# Interface changes in an antibody Fv designed against a DUF2007 protein

The target was a DUF2007 domain-containing protein from a Chitinophagales bacterium, and the sequence used may represent a single domain of it. Its site spanned strand, helix and loop surfaces, mixing hydrophobic and acidic side chains.

Target sequence: MDTEWIKVYETSKPHQAAMVQSILEEHNIKAVILNQQDSSYITIGEVAVYVSIEQAAEAYVIIDNQPL

Starting Fv: VH: EVQLVESGGGLVQPGGSLRLSCAASGFNFRRSRMHWVRQAPGKGLEWVASIYISDGNTYYADSVKGRFTISADTSKNTAYLQMNSLRAEDTAVYYCARSYGLDPNFNPIYYWGQGTLVTVSS VL: DIQMTQSPSSLSASVGDRVTITCRASQSVSNRLAWYQQKPGKAPKLLIYSALTPMSGVPSRFSGSRSGTDFTLTISSLQPEDFATYYCQQVYSYPFTFGEGTKVEIK

Predicted structure:
């Protein structure tokens, strides 16, 4: 059974995504950062944090409780 | 602590208007989808309207299109439901509710207010 | 619009019984199906999201399953506190329609 990954956070600031990842991992939630910021020409990327669907609701609650 | 507090319910005559408010706290309001869901006495749940705060896009049930308007004020962290041309069948408890709006494929409703009663009667 | 046909509309069961509630979508909703519990006089509470995934803190006796457009909520051993009305909701596309509800009564 394939695990589905859900975007739970998105920011233009890589340090905020790293903070969110760190907080989620402190709660035993595996989080993966996808940095779509591309310094080449017109692409304006976001930095996103993904978790597995099984932990997505818990991750959202944790993120909501943070001063971000 | 997440809180959703509805207000503005009451008794109104058919054809009247009422504005419901949903004061929100404890989460990032801009990253939310806000919903109004109603429940007529003794009946099931009916989705009424949604707004994605980030882009301002709104969505309505056919039963309320043209009569109800969902909106939000991000400076007050408050969602609104303006209800015009009210009918007896609009009588219900109206719940304010929140889902996380970031992933368009992930829309379950986590948080519900306690509801506010709207009674449309002569 | 996607119709959600929920059955049964009500049931009575004894403590310890296995209870099964079903929802059928009129077209595919992928796994974008949620289950809610509502006790009298209270707002609904999310139990299961994405068809299969329980919320944190939901007792293990609650489980969700999917077969195509058919979705099932199962309570493996009914407890007195499970007296409530249960709703499914598709959250695949607007309008986000609910099933009609299933009232579970304890004998």
């Amino acid at each position: 059974m394939d695990t589905e990954w859900i975007k739970v956070y998105e920011t233009s600031k890589p340090h905020q995504a790293a903070m969110v990842q760190s907080i989620l991992e402190e709660h035993n939630i595996k989080a993966v950062i996808l940095n779509q910021q591309d310094s080449s020409y017109i692409t304006i990327g976001e930095v996103a944090v993904y978790v597995s669907i099984e932990q997505a609701a818990e991750a959202y609650v944790i993120i909501d409780n943070q001063p971000l | 602590e997440v809180q959703l507090v509805e207000s503005g319910g009451g008794l109104v005559q058919p054809g009247g208007s009422l504005r419901l408010s949903c004061a929100a706290s404890g989460f990032n309001f801009r990253r939310s989808r806000m919903h109004w869901v109603r429940q007529a006495p003794g009946k099931g749940l009916e989705w009424v309207a949604s707004i994605y705060i980030s882009d301002g896009n709104t969505y309505y049930a056919d039963s309320v299109k043209g009569r109800f308007t969902i909106s939000a004020d991000t400076s007050k962290n408050t969602a609104y439901l303006q209800m015009n041309s009210l009918r007896a069948e609009d009588t219900a408890v109206y719940y304010c509710a929140r889902s996380y709006g970031l992933d368009p494929n992930f829309n379950p409703i986590y948080y519900w207010g306690q509801g506010t009663l709207v009674t449309v009667s002569s | 619009d996607i119709q959600m046909t929920q059955s049964p509309s009500s049931l009575s069961a004894s403590v310890g019984d296995r209870v099964t509630i079903t929802c059928r979508a009129s077209q595919s909703v992928s796994n974008r199906l949620a289950w809610y519990q509502q006790k009298p006089g209270k707002a609904p509470k999310l139990l299961i999201y994405s068809a299969l995934t329980p919320m944190s803190g939901v007792p293990s006796r609650f489980s969700g399953s999917r077969s195509g457009t058919d979705f099932t909520l199962t309570i493996s051993s009914l407890q007195p506190e499970d007296f409530a009305t249960y709703y499914c909701q598709q959250v695949y596309s607007y309008p986000f329609t609910f099933g009609e509800g299933t009232k579970v009564e304890i004998k």

Residues are numbered sequentially along each chain, with the binder's labelled heavy or light. All structures and binding outcomes described here were computed rather than measured.

In the starting model, the heavy chain's CDR-H3 lay across target strand residues I6 to E10 and helix residues A56, A57, Y60 and D64. The light chain met target E4, I53, E54 and A57. Each change was made on the best design so far and compared with it.

## 1. Heavy R31L

Heavy R31L left the modelled interaction about as strong as before and was not kept. The CDR-H1 arginine had rested against target Y9, which leucine only grazed. Heavy Y100 gained a hydrogen bond to target D64, possibly offsetting that loss.

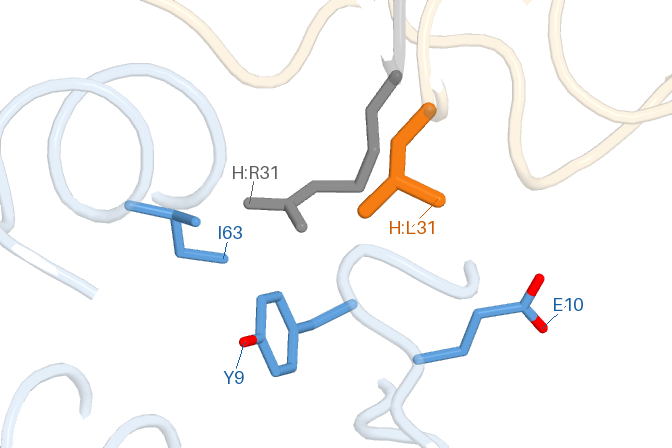
Heavy R31L near target Y9, E10 and I63, with the old side chain gray, the new one orange and target residues blue. The close-ups each come from a single predicted structure, whose polar contacts are dashed; some don't hold up in repeat predictions, and the text doesn't count them.

## 2. Light Y49F

With light Y49F, the modelled interaction was essentially unchanged, so tyrosine stayed. This framework residue had hydrogen-bonded to the backbone of target I53, E54 and A57. Phenylalanine, lacking the hydroxyl, lost those bonds but still lay against I53 and A57. The bonds may have added little net benefit, since a hydroxyl must give up water to form them.

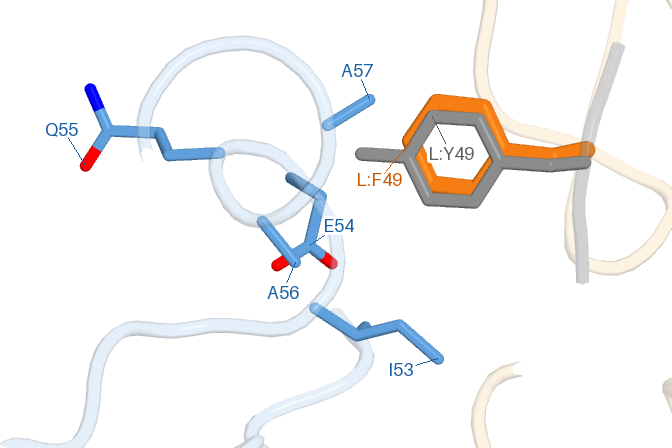
Light Y49F beside target I53 to A57.

## 3. Light Y49I

Light Y49I made no clear difference to the modelled interaction and was set aside. Isoleucine only brushed target I53 and A57, and heavy F106 lost contact with target A56. The contacts do not explain why this looser fit was tolerated.

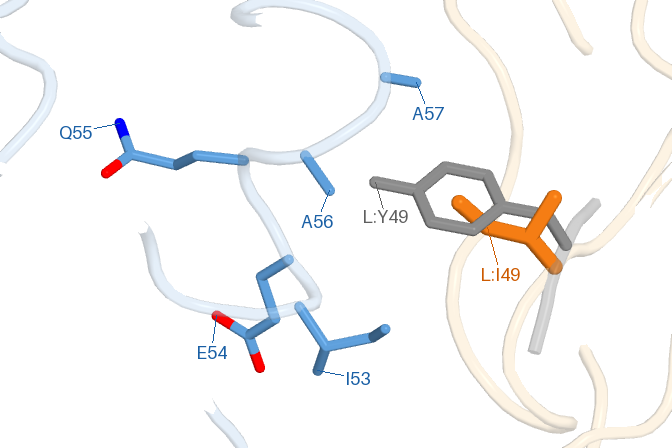
Light Y49I with target I53 to A57.

## 4. Light Y49R

Light Y49R weakened the modelled interaction and was discarded. The arginine could not be placed reliably, leaving its contacts uncertain. Since tyrosine, phenylalanine and isoleucine fared alike, a charged group may have been poorly suited to the nonpolar surface of target I53 and A57.

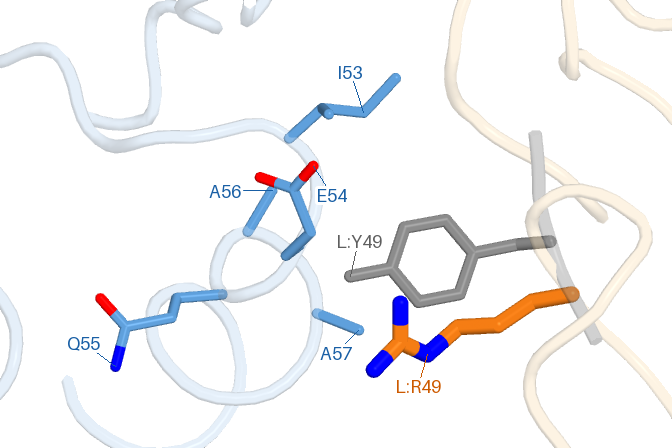
Light Y49R near target I53 to A57.

## 5. Heavy L102V

After heavy L102V, the modelled interaction grew stronger, and this became the best design so far. The CDR-H3 leucine had covered target K7, V8, Y9 and E10, and valine retained all but E10. The shorter side chain may have fitted the strand more neatly while keeping nonpolar atoms away from the glutamate.

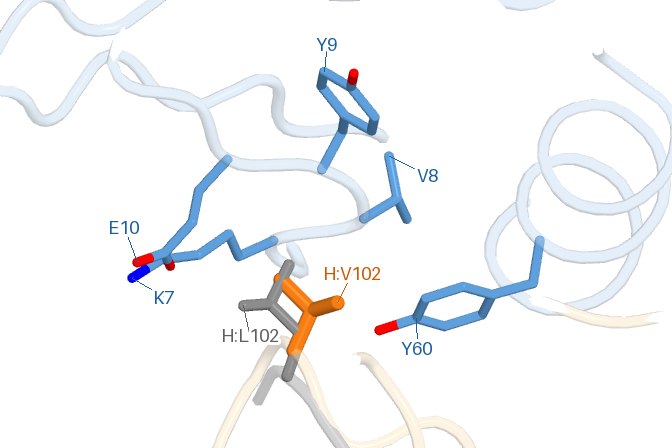
Heavy L102V with target K7, V8, Y9, E10 and Y60.

## 6. Heavy Y111F

Heavy Y111F had little effect on the modelled interaction and was not retained. This tyrosine at the end of CDR-H3 had only just reached target V61, and phenylalanine made no persistent contact. There was apparently little to lose here.

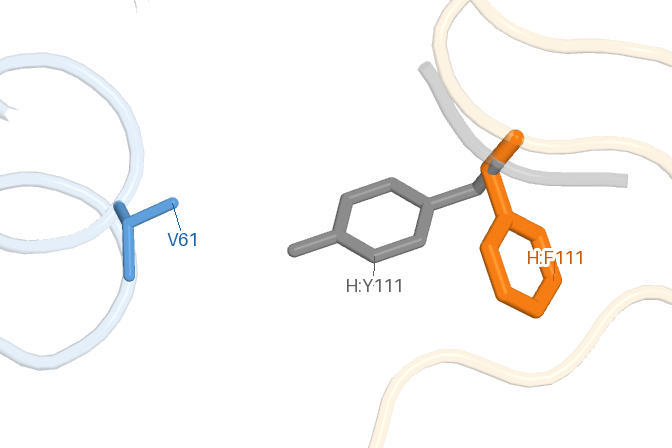
Heavy Y111F near target V61.

## 7. Light S50R

Light S50R gave a weaker modelled interaction, and serine was kept. In CDR-L2, arginine preserved the serine's contact with target I53 and added packing and a salt bridge with target E54. Heavy Y52 also gained a hydrogen bond to target E10, and heavy V102 came against the same residue.

Light Y49, however, lost its hydrogen bonds to the target backbone. Losing them had been tolerated in trial 2, so this alone seems an insufficient explanation. The bulky arginine may have disturbed the local fit by more than its new contacts could repay.

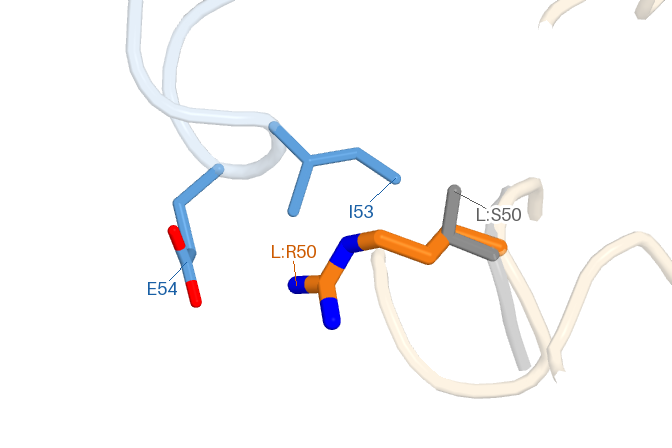
Light S50R beside target I53 and E54.

## 8. Heavy F106L

With heavy F106L, the modelled interaction became weaker, and the change was dropped. The CDR-H3 phenylalanine had touched target I6, I53, A56 and Y60, whereas leucine reached only I6. Light Y49 also lost its bond to the backbone of target E54. The broad aromatic ring probably bridged a hydrophobic patch too wide for leucine.

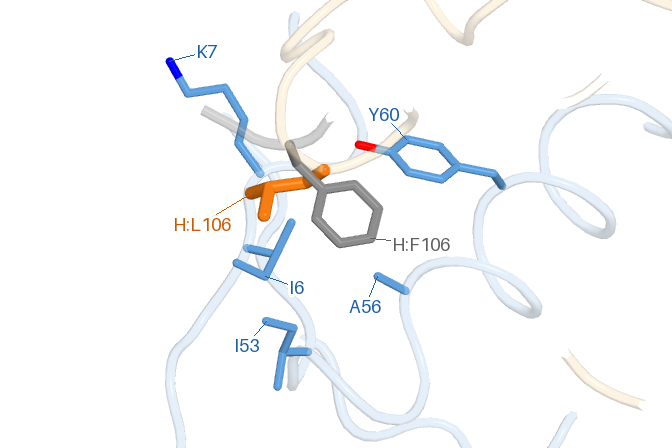
Heavy F106L among target I6, K7, I53, A56 and Y60.

## 9. Light T53I

Light T53I strengthened the modelled interaction and was carried forward with heavy L102V. The CDR-L2 threonine had contacted only target E54, while isoleucine also reached target I53. Replacing a hydroxyl with hydrocarbon plausibly covered that nonpolar side chain better. Elsewhere, heavy F27 regained a contact with target D64 seen in the starting model.

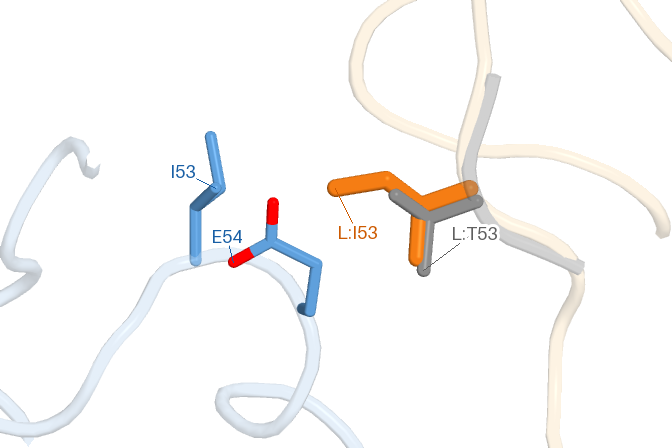
Light T53I with target I53 and E54.

## 10. Light V91T

Light V91T left the modelled interaction much the same and was not adopted. Neither side chain at this CDR-L3 position steadily touched the target. Heavy N28 gained a hydrogen bond to the backbone of target L68, while heavy D103 lost its packing and hydrogen bond with target K7. These indirect shifts may have balanced out.

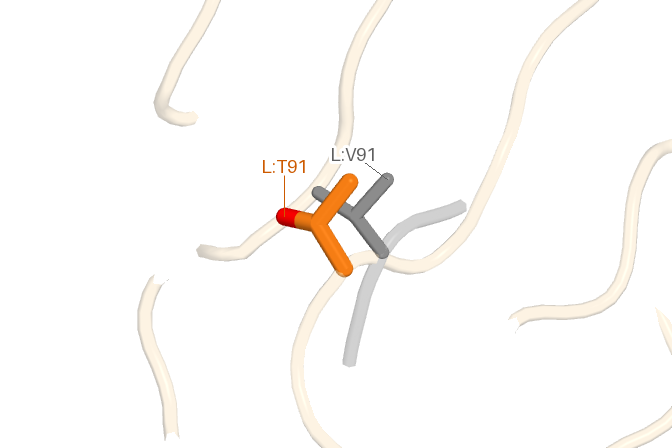
Light V91T, with no target residue close enough to draw.

## 11. Heavy N57S

Following heavy N57S, the modelled interaction held level, and asparagine remained. This CDR-H2 position made no lasting target contact before or after, so exchanging small polar residues presumably mattered little.

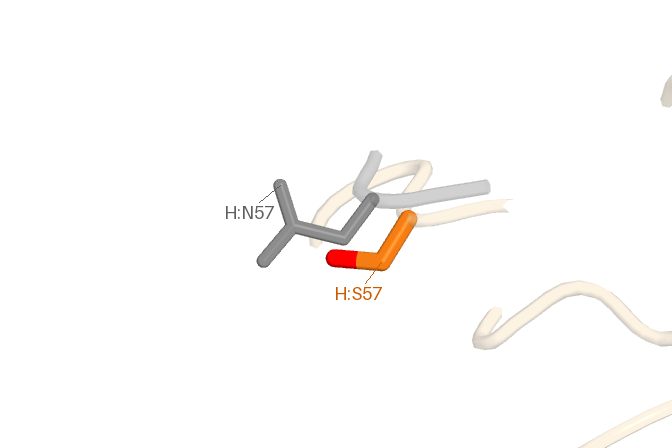
Heavy N57S, with no target residue in drawing range.

## 12. Heavy Y52N

Heavy Y52N made the modelled interaction neither clearly stronger nor weaker and was left out. The CDR-H2 tyrosine had no stable target contact in the best design so far, and asparagine found none. Unlike that of heavy F106, this ring appeared dispensable.

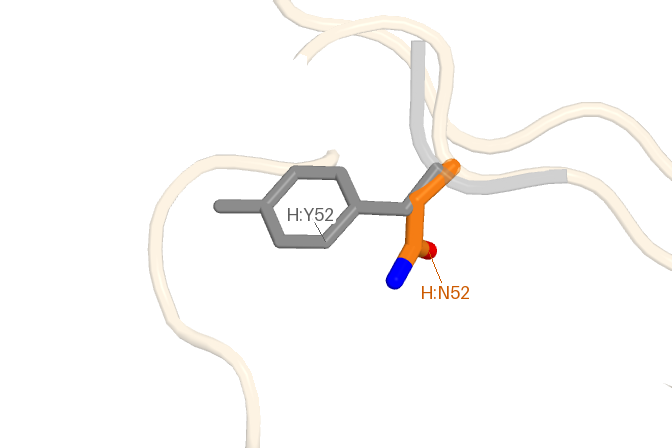
Heavy Y52N, with no target residue near enough to show.

## 13. Heavy R33I

Heavy R33I produced a modelled interaction of similar strength and was not taken forward. Neither residue at this CDR-H1 position engaged the target consistently, suggesting that the charge contributed little. Heavy V102 picked up contact with target Y60 without evident benefit.

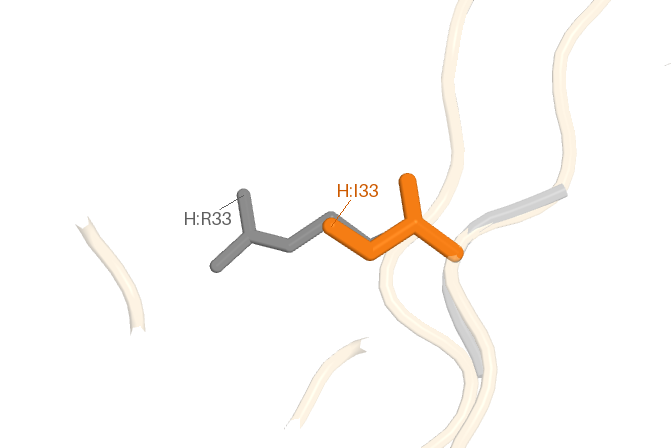
Heavy R33I, with the target too distant to draw.

## 14. Heavy R98S

Heavy R98S made the modelled interaction weaker, so arginine stayed. From the base of CDR-H3, it had formed a salt bridge with target D64, whereas the short, neutral serine made no sustained contact. Heavy F27 also lost contact with D64, and light Y49 lost its bond to the backbone of target A57, although heavy V102 reached target Y60. The missing charge pair was the likeliest cause.

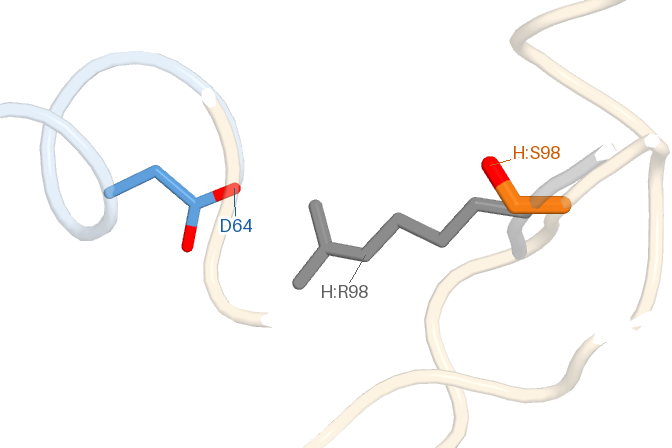
Heavy R98S near target D64.

## 15. Heavy Y110P

Heavy Y110P yielded a stronger modelled interaction and joined the best design so far. The CDR-H3 tyrosine had leaned against target A57 and Y60, but proline had no regular contact with the target. Heavy Y100 now met target A57, while heavy F27 lost target D64 and heavy F106 lost target I53.

These contacts do not readily explain the gain. Proline restricts backbone motion and may have favored a loop shape suited to the target helix.

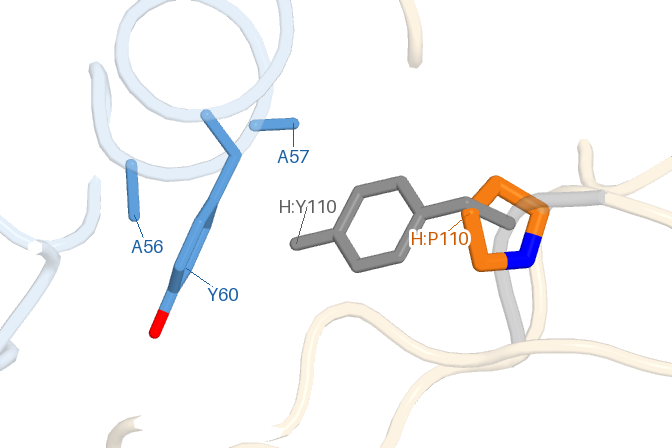
Heavy Y110P near target A56, A57 and Y60.

## 16. Light P54L

With light P54L, the modelled interaction stayed roughly where it was, and proline was retained. Despite having CDR-L2 neighbors at the interface, neither residue held a target contact, so leucine's extra nonpolar surface probably went unused.

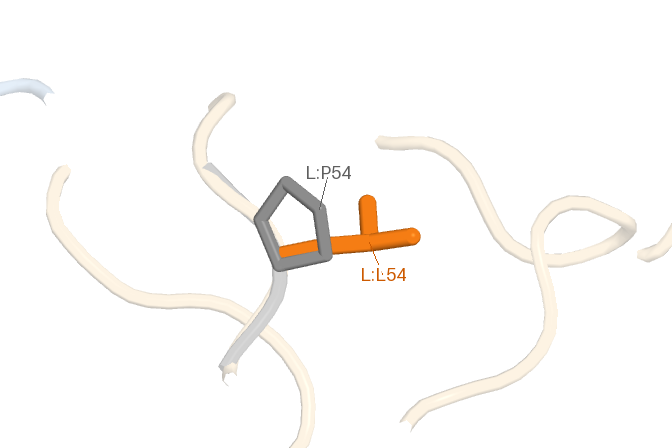
Light P54L, with no target residue close enough to include.

## The final design

The best design overall combined heavy L102V + light T53I + heavy Y110P. Its modelled interaction was far stronger than that of the starting Fv, although the interface was predicted with only moderate confidence.

Final Fv: VH: EVQLVESGGGLVQPGGSLRLSCAASGFNFRRSRMHWVRQAPGKGLEWVASIYISDGNTYYADSVKGRFTISADTSKNTAYLQMNSLRAEDTAVYYCARSYGVDPNFNPIPYWGQGTLVTVSS VL: DIQMTQSPSSLSASVGDRVTITCRASQSVSNRLAWYQQKPGKAPKLLIYSALIPMSGVPSRFSGSRSGTDFTLTISSLQPEDFATYYCQQVYSYPFTFGEGTKVEIK

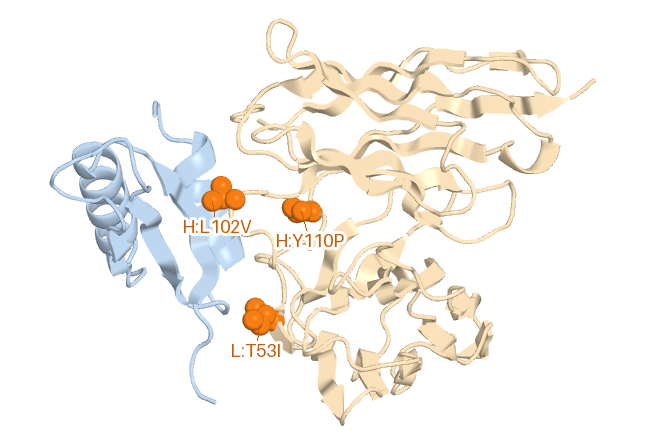
The final complex, with the target pale blue, the binder pale orange and side chains that differ from the start as orange spheres.

## What the predictions favor

The predictions favor an interface centered on CDR-H3: an aromatic ring at heavy 106 against target I6, A56 and Y60, arginine at heavy 98 opposite target D64, and a compact valine at heavy 102 along the strand. Proline is preferred to tyrosine at heavy 110, perhaps for loop shape. Heavy Y100 and D103 also contacted the target, and light R32 paired with target E4, but these positions were never varied.

Around target I53 and A57, the predictions favor isoleucine over threonine at light 53 and an uncharged aromatic or aliphatic residue at light 49. They argue against arginine at light 49 or 50, even where it adds a salt bridge, and against trimming heavy F106 to leucine or heavy R98 to serine. Changes at positions that lacked steady target contact to begin with offered no clear predicted gain.